# Side-chain replacements in an antibody Fv against a Microviridae nonstructural protein

The binder covers a surface of helices, strands and loops, mixing hydrophobic, polar and charged side chains, on a nonstructural protein from Microviridae sp. All structures and outcomes here are predictions, with no binding measurements behind them.

Target sequence: MKTELYTIYDSVAQVHNKPFHQTNRNVAIRTTADLTNDPTTEVSKNPEHYSLFYLGTYDDTNASLELAEPMEHVLNCTELVQQ

Starting Fv: VH: EVQLVQSGAEVKKPGASVKVSCKASGYTFTSSLMYWVRQAPGQGLEWIGEIYISVNIKNFNEKFKSRATLTVDTSTSTAYLELSSLRSEDTAVYYCARGDYDDYWGQGTLVTVSS VL: DIQMTQSPSSLSASVGDRVTITCKASQNDPYSLAWFQQKPGKAPKGLIYSLNRLESGVPSRFSGSGSGTDFTLTISSLQPEDFATYYCQQKYKAVRTFGQGTKVEIK

The two are predicted to dock like this:
Amino acid sequence: MKTELYTIYDSVAQVHNKPFHQTNRNVAIRTTADLTNDPTTEVSKNPEHYSLFYLGTYDDTNASLELAEPMEHVLNCTELVQQ
Amino acid sequence: EVQLVQSGAEVKKPGASVKVSCKASGYTFTSSLMYWVRQAPGQGLEWIGEIYISVNIKNFNEKFKSRATLTVDTSTSTAYLELSSLRSEDTAVYYCARGDYDDYWGQGTLVTVSS
Amino acid sequence: DIQMTQSPSSLSASVGDRVTITCKASQNDPYSLAWFQQKPGKAPKGLIYSLNRLESGVPSRFSGSGSGTDFTLTISSLQPEDFATYYCQQKYKAVRTFGQGTKVEIK
């Protein structure tokens, strides 16, 4: 089964957080929205510092990793702040 | 095949409301961002607002925020824009669009506001 | 406030010409920069997203580039179907803003 790999970039620290797997882009967006609106997270405190990137696909049947080149910016977390 | 089919043209008087529908097919409706853009005659594109459907998160152009309502009906895969307190300068073609990735647009709905 | 200034507002060109359209944004956020094509009486069509990534099915003669606040759409060899109006768009802090448009006309 292929899954999609994502990161959240912290523009202040200038690093990507540990990659995470999601079934598809919409699940990645939902996860990022949950982080952005959870008051206990760093993302929710400063959403303008964080953005979601797509890295590529991972196939668990043979451990193959197919990277997007370049990685794809998906959204800035400010777009997911619940009003 | 992805399709966005909008409701037909409307003629309204100033002060009325209009509700434009956008029926989606050919993809998972709840999995996408839907946004709305209008274009007055001879003018450029103006963003109204958007909805991330699966999480019900809405963002608006401040110009429209007090008058625009974005809703969806997931059972019919239909998005709605309602614009209230219409003025003559609201005369435009209104588009729904699926974006930001794998972009598709509805055919447009002409809304004419005249006395 | 995001403001997008496109130039030129219109241009005339011949089939085969290299066409360059510029867009100056008030914010340096290239990943949110997109380009759209619109033909008369038709809905807009996405061409480029995330600064320089082609939408599916868009011919390779279209390309996007830019740095800082200056962004460029290039059509390397203009074709008959490319006569249209082109818009840039930037999304910053959850607000989408379109440029004023550039009309590309047949010479």
């Amino acid at each position: 089964m292929k899954t999609e790999l994502y990161t959240i970039y912290d523009s202040v620290a200038q690093v990507h957080n540990k990659p995470f797997h999601q079934t598809n882009r919409n699940v990645a967006i939902r996860t990022t929205a949950d982080l952005t609106n959870d008051p206990t997270t760093e993302v929710s405190k400063n959403p303008e510092h964080y953005s979601l990137f797509y890295l590529g696909t991972y196939d668990d049947t043979n451990a193959s990793l197919e990277l997007a080149e370049p990685m794809e910016h998906v959204l800035n977390c400010t777009e997911l702040v619940q009003q | 095949e992805v399709q966005l089919v909008q409701s037909g043209a409307e003629v309204k008087k100033p002060g009325a409301s209009v509700k434009v529908s956008c029926k989606a097919s050919g993809y998972t409706f709840t999995s996408s961002l839907m946004y709305w853009v209008r274009q007055a005659p001879g003018q450029g594109l103006e963003w109204i607002g958007e909805i991330y459907i699966s999480v019900n998160i809405k963002n608006f152009n401040e110009k429209f925020k007090s008058r625009a309502t974005l809703t969806v009906d997931t059972s019919t895969s239909t998005a709605y824009l309602e614009l209230s307190s219409l003025r003559s300068e609201d005369t435009a073609v209104y588009y729904c669009a699926r974006g930001d990735y794998d972009d598709y647009w509805g055919q447009g709905t002409l809304v004419t506001v005249s006395s | 406030d995001i403001q997008m200034t496109q130039s030129p507002s219109s241009l005339s060109a011949s089939v085969g010409d290299r066409v360059t359209i510029t867009c100056k944004a008030s914010q340096n956020d290239p990943y949110s920069l997109a380009w759209f094509q619109q033909k008369p009486g038709k809905a807009p069509k996405g061409l480029i997203y995330s600064l320089n990534r082609l939408e599916s099915g868009v011919p390779s003669r279209f390309s996007g580039s830019g740095s800082g606040t200056d962004f460029t759409l290039t059509i390397s060899s203009l074709q008959p179907e490319d006569f249209a109006t082109y818009y840039c768009q930037q999304k910053y802090k959850a607000v989408r803003t379109f440029g004023q448009g550039t009309k590309v006309e047949i010479k």

Numbering is sequential along each chain, not by an antibody scheme. Binder residues are labelled heavy-chain or light-chain, and all others belong to the target. Each candidate is made from, and compared with, the baseline, the best design so far.

1. Tryptophan in place of heavy-chain Tyr52, in CDR-H2, gives a better predicted binder and becomes the baseline. Both rings lie against Ile29, Leu75 and Leu80 and hydrogen-bond to Glu79, but the larger indole also packs against Glu79, which may explain the gain. Nearby, heavy-chain Thr30 gains a hydrogen bond to Asn26, while some light-chain contacts with Pro70 and Glu72 lapse.

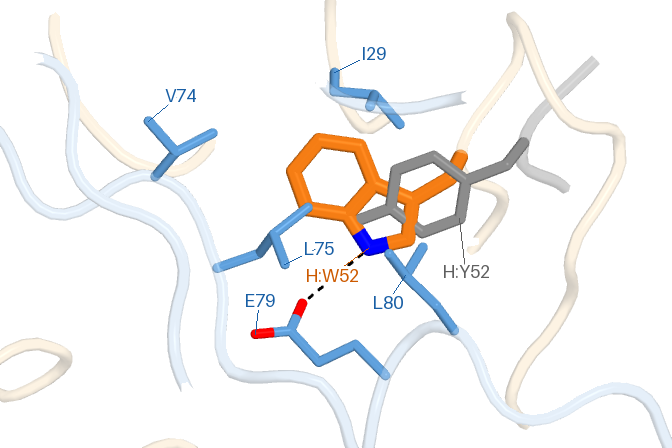
Tryptophan in place of heavy-chain Tyr52, with the old side chain gray, the new one orange, and target Ile29, Leu75, Glu79 and Leu80 blue. The close-ups each come from a single predicted structure, whose polar contacts are dashed; the text follows the consensus of the predictions, so the two can differ.

2. With leucine in place of heavy-chain Ile57, also in CDR-H2, the candidate is a much poorer predicted binder. Both isomers touch Leu80 and Gln82, so the contacts do not explain the drop. Isoleucine stays.

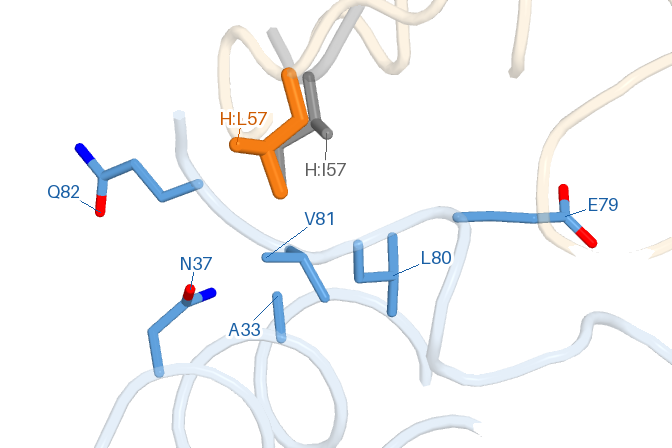
Leucine in place of heavy-chain Ile57, beside target Leu80 and Gln82.

3. Lysine in place of heavy-chain Tyr101, in CDR-H3, yields a better predicted binder and is carried forward. Old and new side chains both rest against Glu72. A positive charge plausibly suits this acidic neighbour, although no salt bridge is modelled.

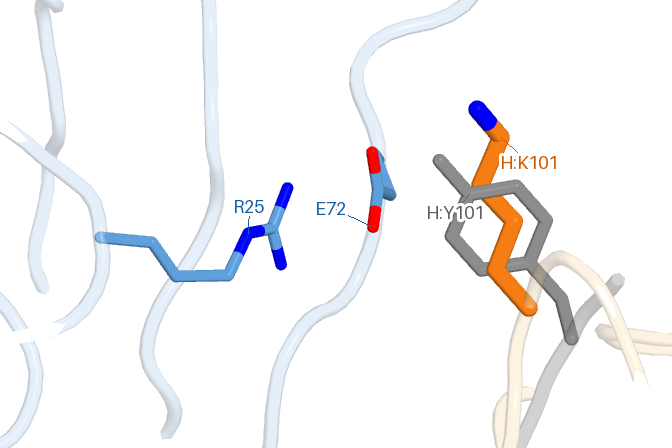
Lysine in place of heavy-chain Tyr101, with target Arg25 and Glu72.

4. Serine in place of light-chain Lys91, in CDR-L3, makes a poorer predicted binder. Lysine packs against Glu79 and forms a salt bridge with it, whereas the short, neutral serine only grazes it. Heavy-chain Trp52 also loses its hydrogen bond to Glu79, and a new salt bridge from light-chain Arg96 apparently cannot compensate. Lysine is retained.

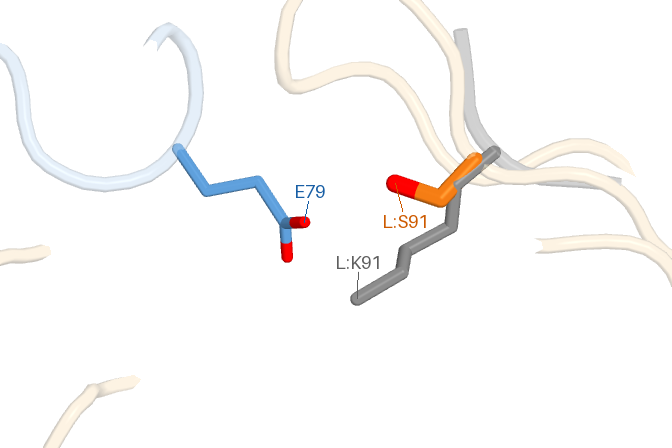
Serine in place of light-chain Lys91, beside target Glu79.

5. Phenylalanine in place of light-chain Tyr31, in CDR-L1, gives a comparable predicted binder, and the baseline stands. Either ring sits against Phe53 and His73, suggesting that the hydroxyl adds little.

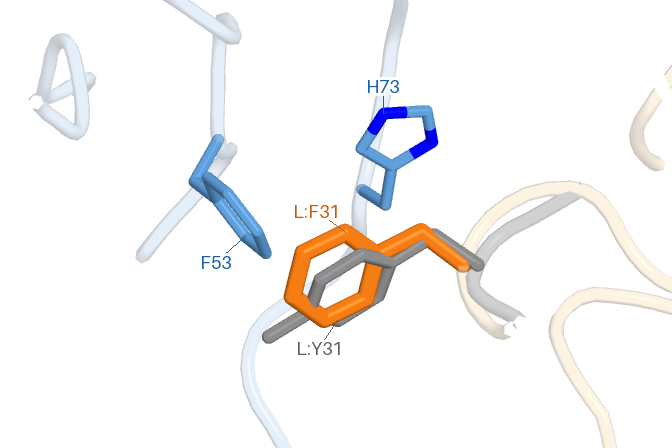
Phenylalanine in place of light-chain Tyr31, with target Phe53 and His73.

6. This candidate has valine in place of heavy-chain Thr28, glutamine in place of heavy-chain Lys101 and asparagine in place of light-chain Ser50. It is a poorer predicted binder and is dropped. The valine loses a faint contact with Asn26, the uncharged glutamine leaves Glu72 for Arg25, and the asparagine gains a hydrogen bond to the His73 backbone. Heavy-chain Trp52 also loses its hold on Glu79. No single replacement can be blamed.

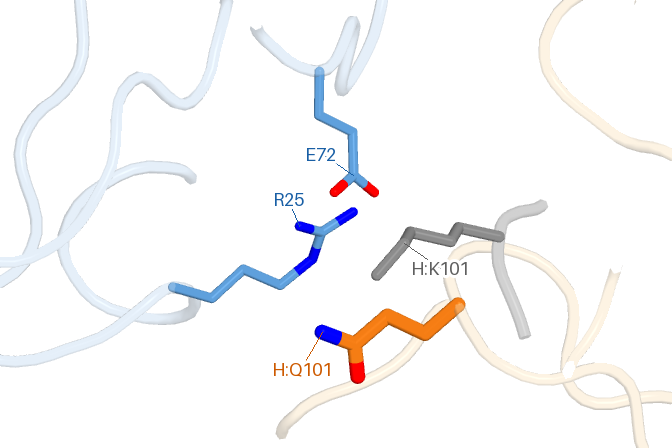
Glutamine in place of heavy-chain Lys101, with target Arg25 and Glu72.

7. With tryptophan in place of light-chain Tyr31, the result is neither a better nor a poorer predicted binder. The larger ring meets the same Phe53 and His73, so extra aromatic area seems to add nothing. Tyrosine stays.

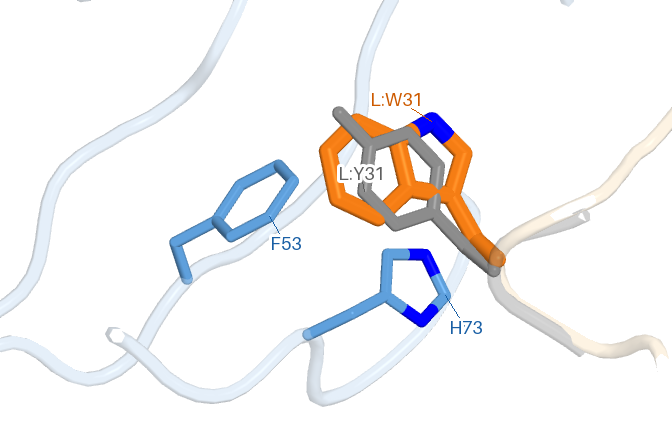
Tryptophan in place of light-chain Tyr31, with target Phe53 and His73.

8. Leucine in place of heavy-chain Ile57, now alongside heavy-chain Lys101, gives a much poorer predicted binder and is again discarded. Contacts with Leu80 and Gln82 persist, while heavy-chain Val55 slips off Ala33. The site may depend on isoleucine's exact shape, which a tally of neighbours would miss.

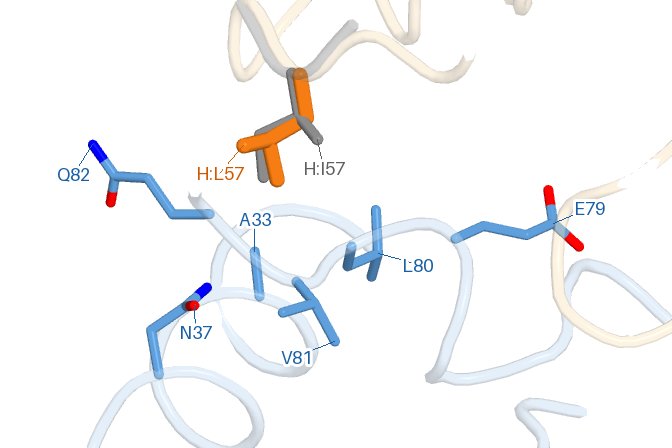
Leucine in place of heavy-chain Ile57, with target Ala33, Leu80 and Gln82.

9. Phenylalanine in place of light-chain Tyr31, threonine in place of light-chain Ser32 and leucine in place of light-chain Arg53 together give a better predicted binder, the new baseline. The phenylalanine adds Tyr9 to its partners Phe53 and His73. The threonine brushes His73 and Asn76, where serine made no steady contact, and the leucine, in CDR-L2, rests on Pro70 as arginine did. Phenylalanine alone made little difference earlier, so the credit belongs to the set.

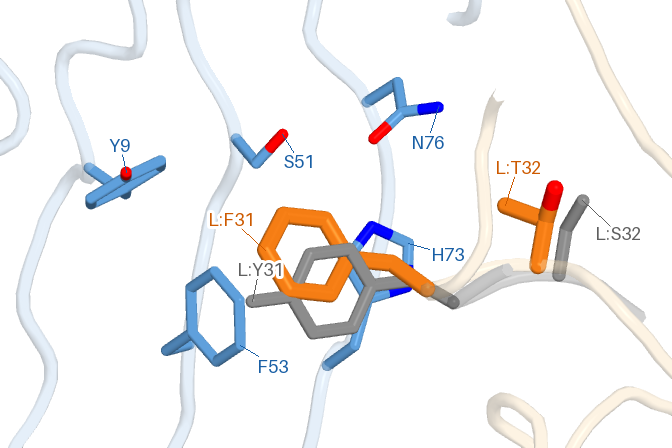
Phenylalanine and threonine in place of light-chain Tyr31 and Ser32, with target Tyr9, Phe53, His73 and Asn76.

10. Glycine in place of light-chain Leu53 leaves a similar predicted binder. Contact with Pro70 disappears at no evident cost, so this packing appears dispensable. The baseline keeps leucine.

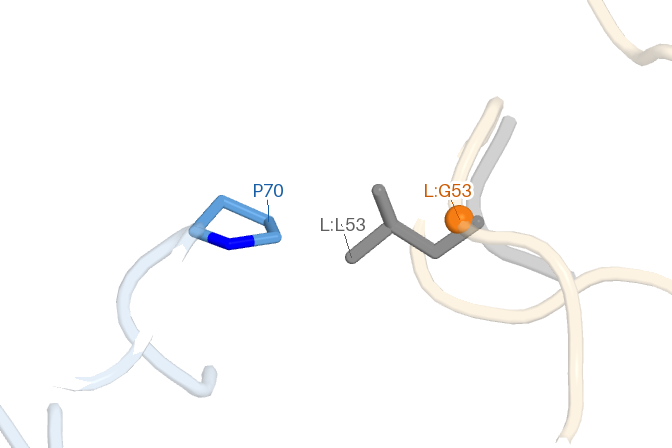
Glycine in place of light-chain Leu53, near target Pro70.

11. Tyrosine in place of heavy-chain Ser31, leucine in place of heavy-chain Val55 and valine in place of heavy-chain Ile57 produce a much poorer predicted binder. The tyrosine lies against Asn26 and Arg30, the leucine trades Ile29 for Ala33 and a backbone hydrogen bond to Gln82, and the valine keeps Leu80 and Gln82. Heavy-chain Lys101 gains a salt bridge to Glu72 but nears the like-charged Arg25. Heavy-chain Thr30 and Trp52 lose their hydrogen bonds to Asn26 and Glu79, suggesting that the combination unsettles the loops. None is kept.

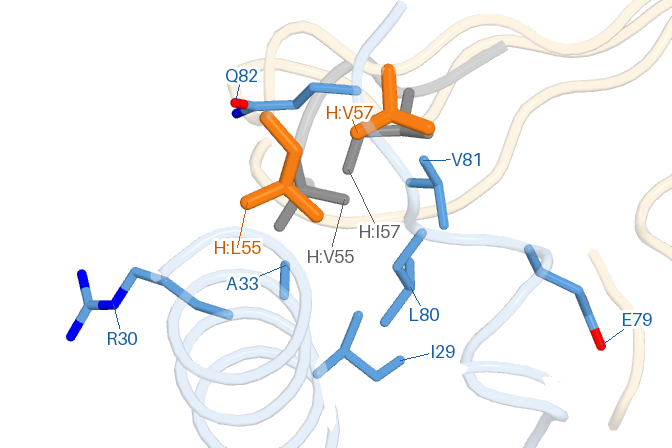
Valine and leucine in place of heavy-chain Ile57 and Val55, with target Ile29, Arg30, Ala33, Leu80 and Gln82.

12. Isoleucine in place of heavy-chain Val55, in CDR-H2, is a much poorer predicted binder. Valine touches both Ile29 and Arg30, isoleucine only Arg30. Heavy-chain Thr30 loses its bond to Asn26 and heavy-chain Trp52 its packing on Glu79, as though the extra carbon pushes the loop off the target helix. Valine remains.

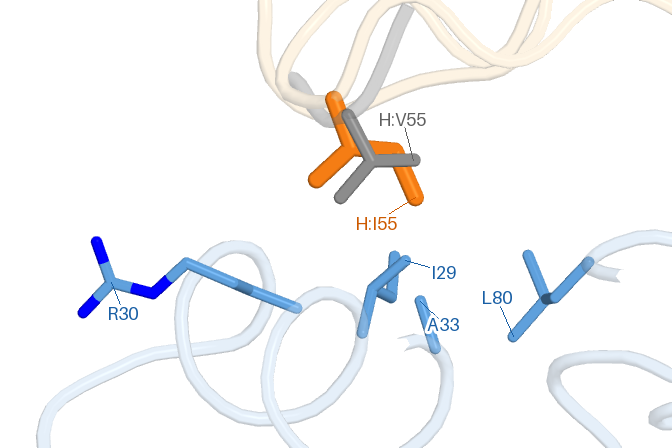
Isoleucine in place of heavy-chain Val55, with target Ile29 and Arg30.

13. Asparagine in place of light-chain Lys93, in CDR-L3, gives an essentially equivalent predicted binder and is not adopted. Both residues only skim Glu48 and Thr78, so this positive charge seems to matter little.

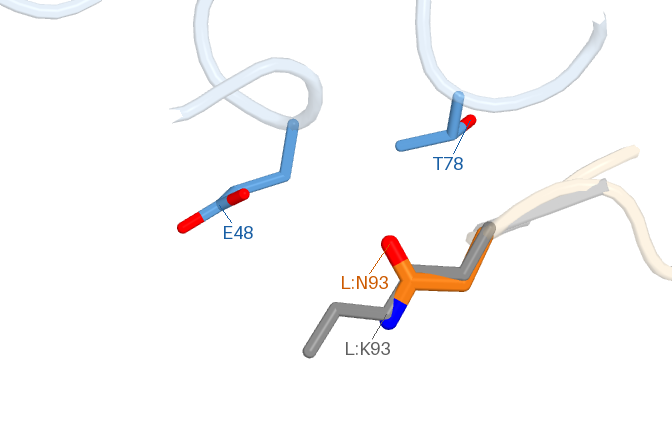
Asparagine in place of light-chain Lys93, near target Glu48 and Thr78.

14. With tyrosine back in place of light-chain Phe31, the candidate is about as good a predicted binder as the baseline. The ring loses Tyr9 but keeps Phe53 and His73, which argues against Tyr9 as the source of the gain in candidate 9. Phenylalanine stays.

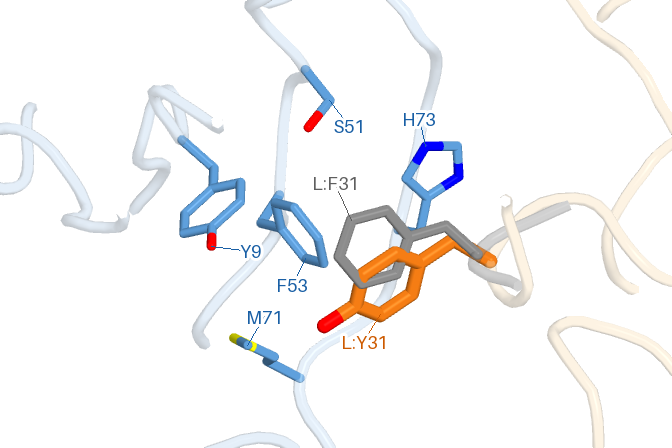
Tyrosine in place of light-chain Phe31, with target Tyr9, Phe53 and His73.

15. Asparagine in place of light-chain Asp29, in CDR-L1, results in a poorer predicted binder. The hydrogen bond to Asn76 fades to a glancing contact, probably because a neutral amide is a weaker acceptor than a carboxylate. Aspartate is retained.

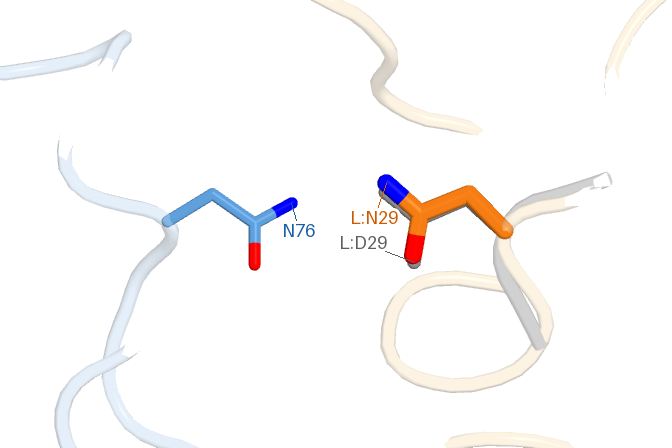
Asparagine in place of light-chain Asp29, beside target Asn76.

16. Glutamate in place of heavy-chain Trp52, proline in place of light-chain Ser50 and valine in place of light-chain Ala94 make a much poorer predicted binder, which is set aside. The glutamate keeps Ile29 and forms a salt bridge with Arg25, but gives up Leu75, Glu79 and Leu80. The proline grazes Pro70 instead of His73, the valine adds Thr78 to Glu79, and light-chain Asp29 loses its bond to Asn76. Losing the indole is a plausible cause, though it is not isolated.

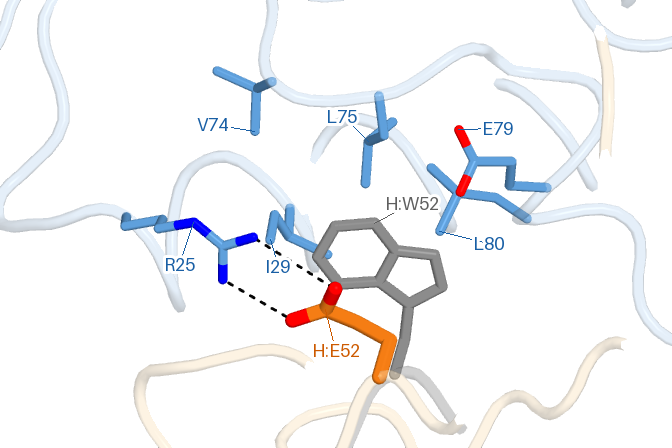
Glutamate in place of heavy-chain Trp52, with target Arg25, Ile29, Leu75, Glu79 and Leu80.

17. With glutamine in place of heavy-chain Ile57, tyrosine in place of light-chain Phe31 and tyrosine in place of light-chain Thr32, the candidate is a much poorer predicted binder, and the baseline holds. The glutamine keeps Leu80 but exchanges Gln82 for a hydrogen bond to the Val81 backbone. Light-chain Tyr31 loses Tyr9, while light-chain Tyr32 packs against His73 and Glu79 and hydrogen-bonds to the latter. Since light-chain Tyr31 alone is tolerated, suspicion falls on the other two replacements.

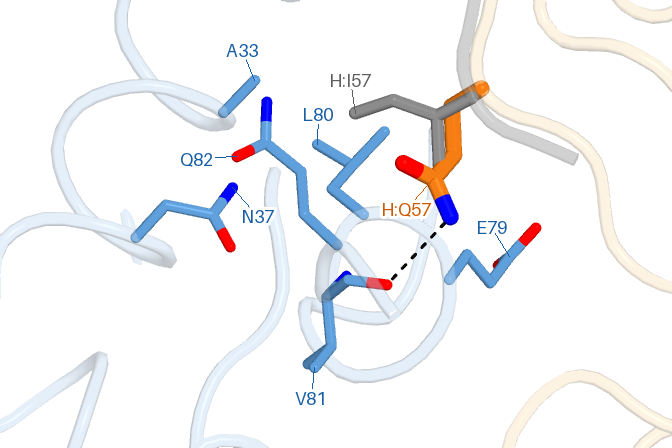
Glutamine in place of heavy-chain Ile57, with target Leu80, Val81 and Gln82.

The best design overall is candidate 9, carrying heavy-chain Trp52 and Lys101 and light-chain Phe31, Thr32 and Leu53. It is a much better predicted binder than the starting Fv, with a confidently modelled interface.

Final Fv: VH: EVQLVQSGAEVKKPGASVKVSCKASGYTFTSSLMYWVRQAPGQGLEWIGEIWISVNIKNFNEKFKSRATLTVDTSTSTAYLELSSLRSEDTAVYYCARGDKDDYWGQGTLVTVSS VL: DIQMTQSPSSLSASVGDRVTITCKASQNDPFTLAWFQQKPGKAPKGLIYSLNLLESGVPSRFSGSGSGTDFTLTISSLQPEDFATYYCQQKYKAVRTFGQGTKVEIK

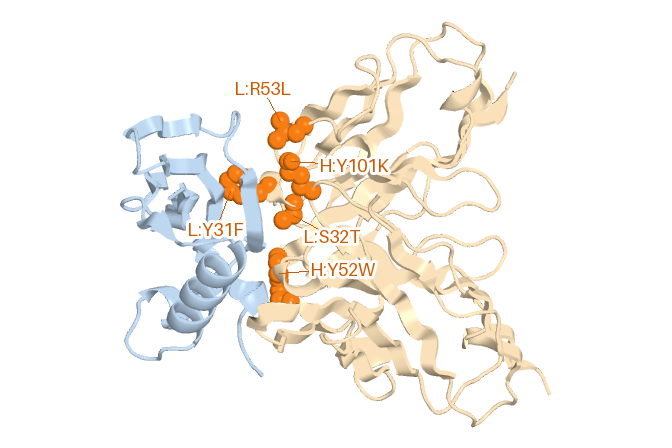
The final complex, with the target pale blue, the binder pale orange and side chains that differ from the start as orange spheres.

For this target, the predictions favor closely fitted CDR-H2 side chains over the hydrophobic patch of Ile29, Leu75 and Leu80: tryptophan at heavy-chain 52, valine at heavy-chain 55 and isoleucine at heavy-chain 57. They also favor lysine at light-chain 91 to pair with Glu79, lysine at heavy-chain 101 beside Glu72, and aspartate at light-chain 29 to accept a hydrogen bond from Asn76. Phenylalanine, tyrosine or tryptophan at light-chain 31 serves against Phe53 and His73, and light-chain 53 and 93 tolerate the replacements tried singly. Light-chain Thr32 belongs to a favored set but is never tested alone. The predictions disfavor even conservative replacements at heavy-chain 55 and 57, removal of the charge at light-chain 29 or 91, and combinations that add polar contacts while loosening the hold of heavy-chain Trp52 on Glu79.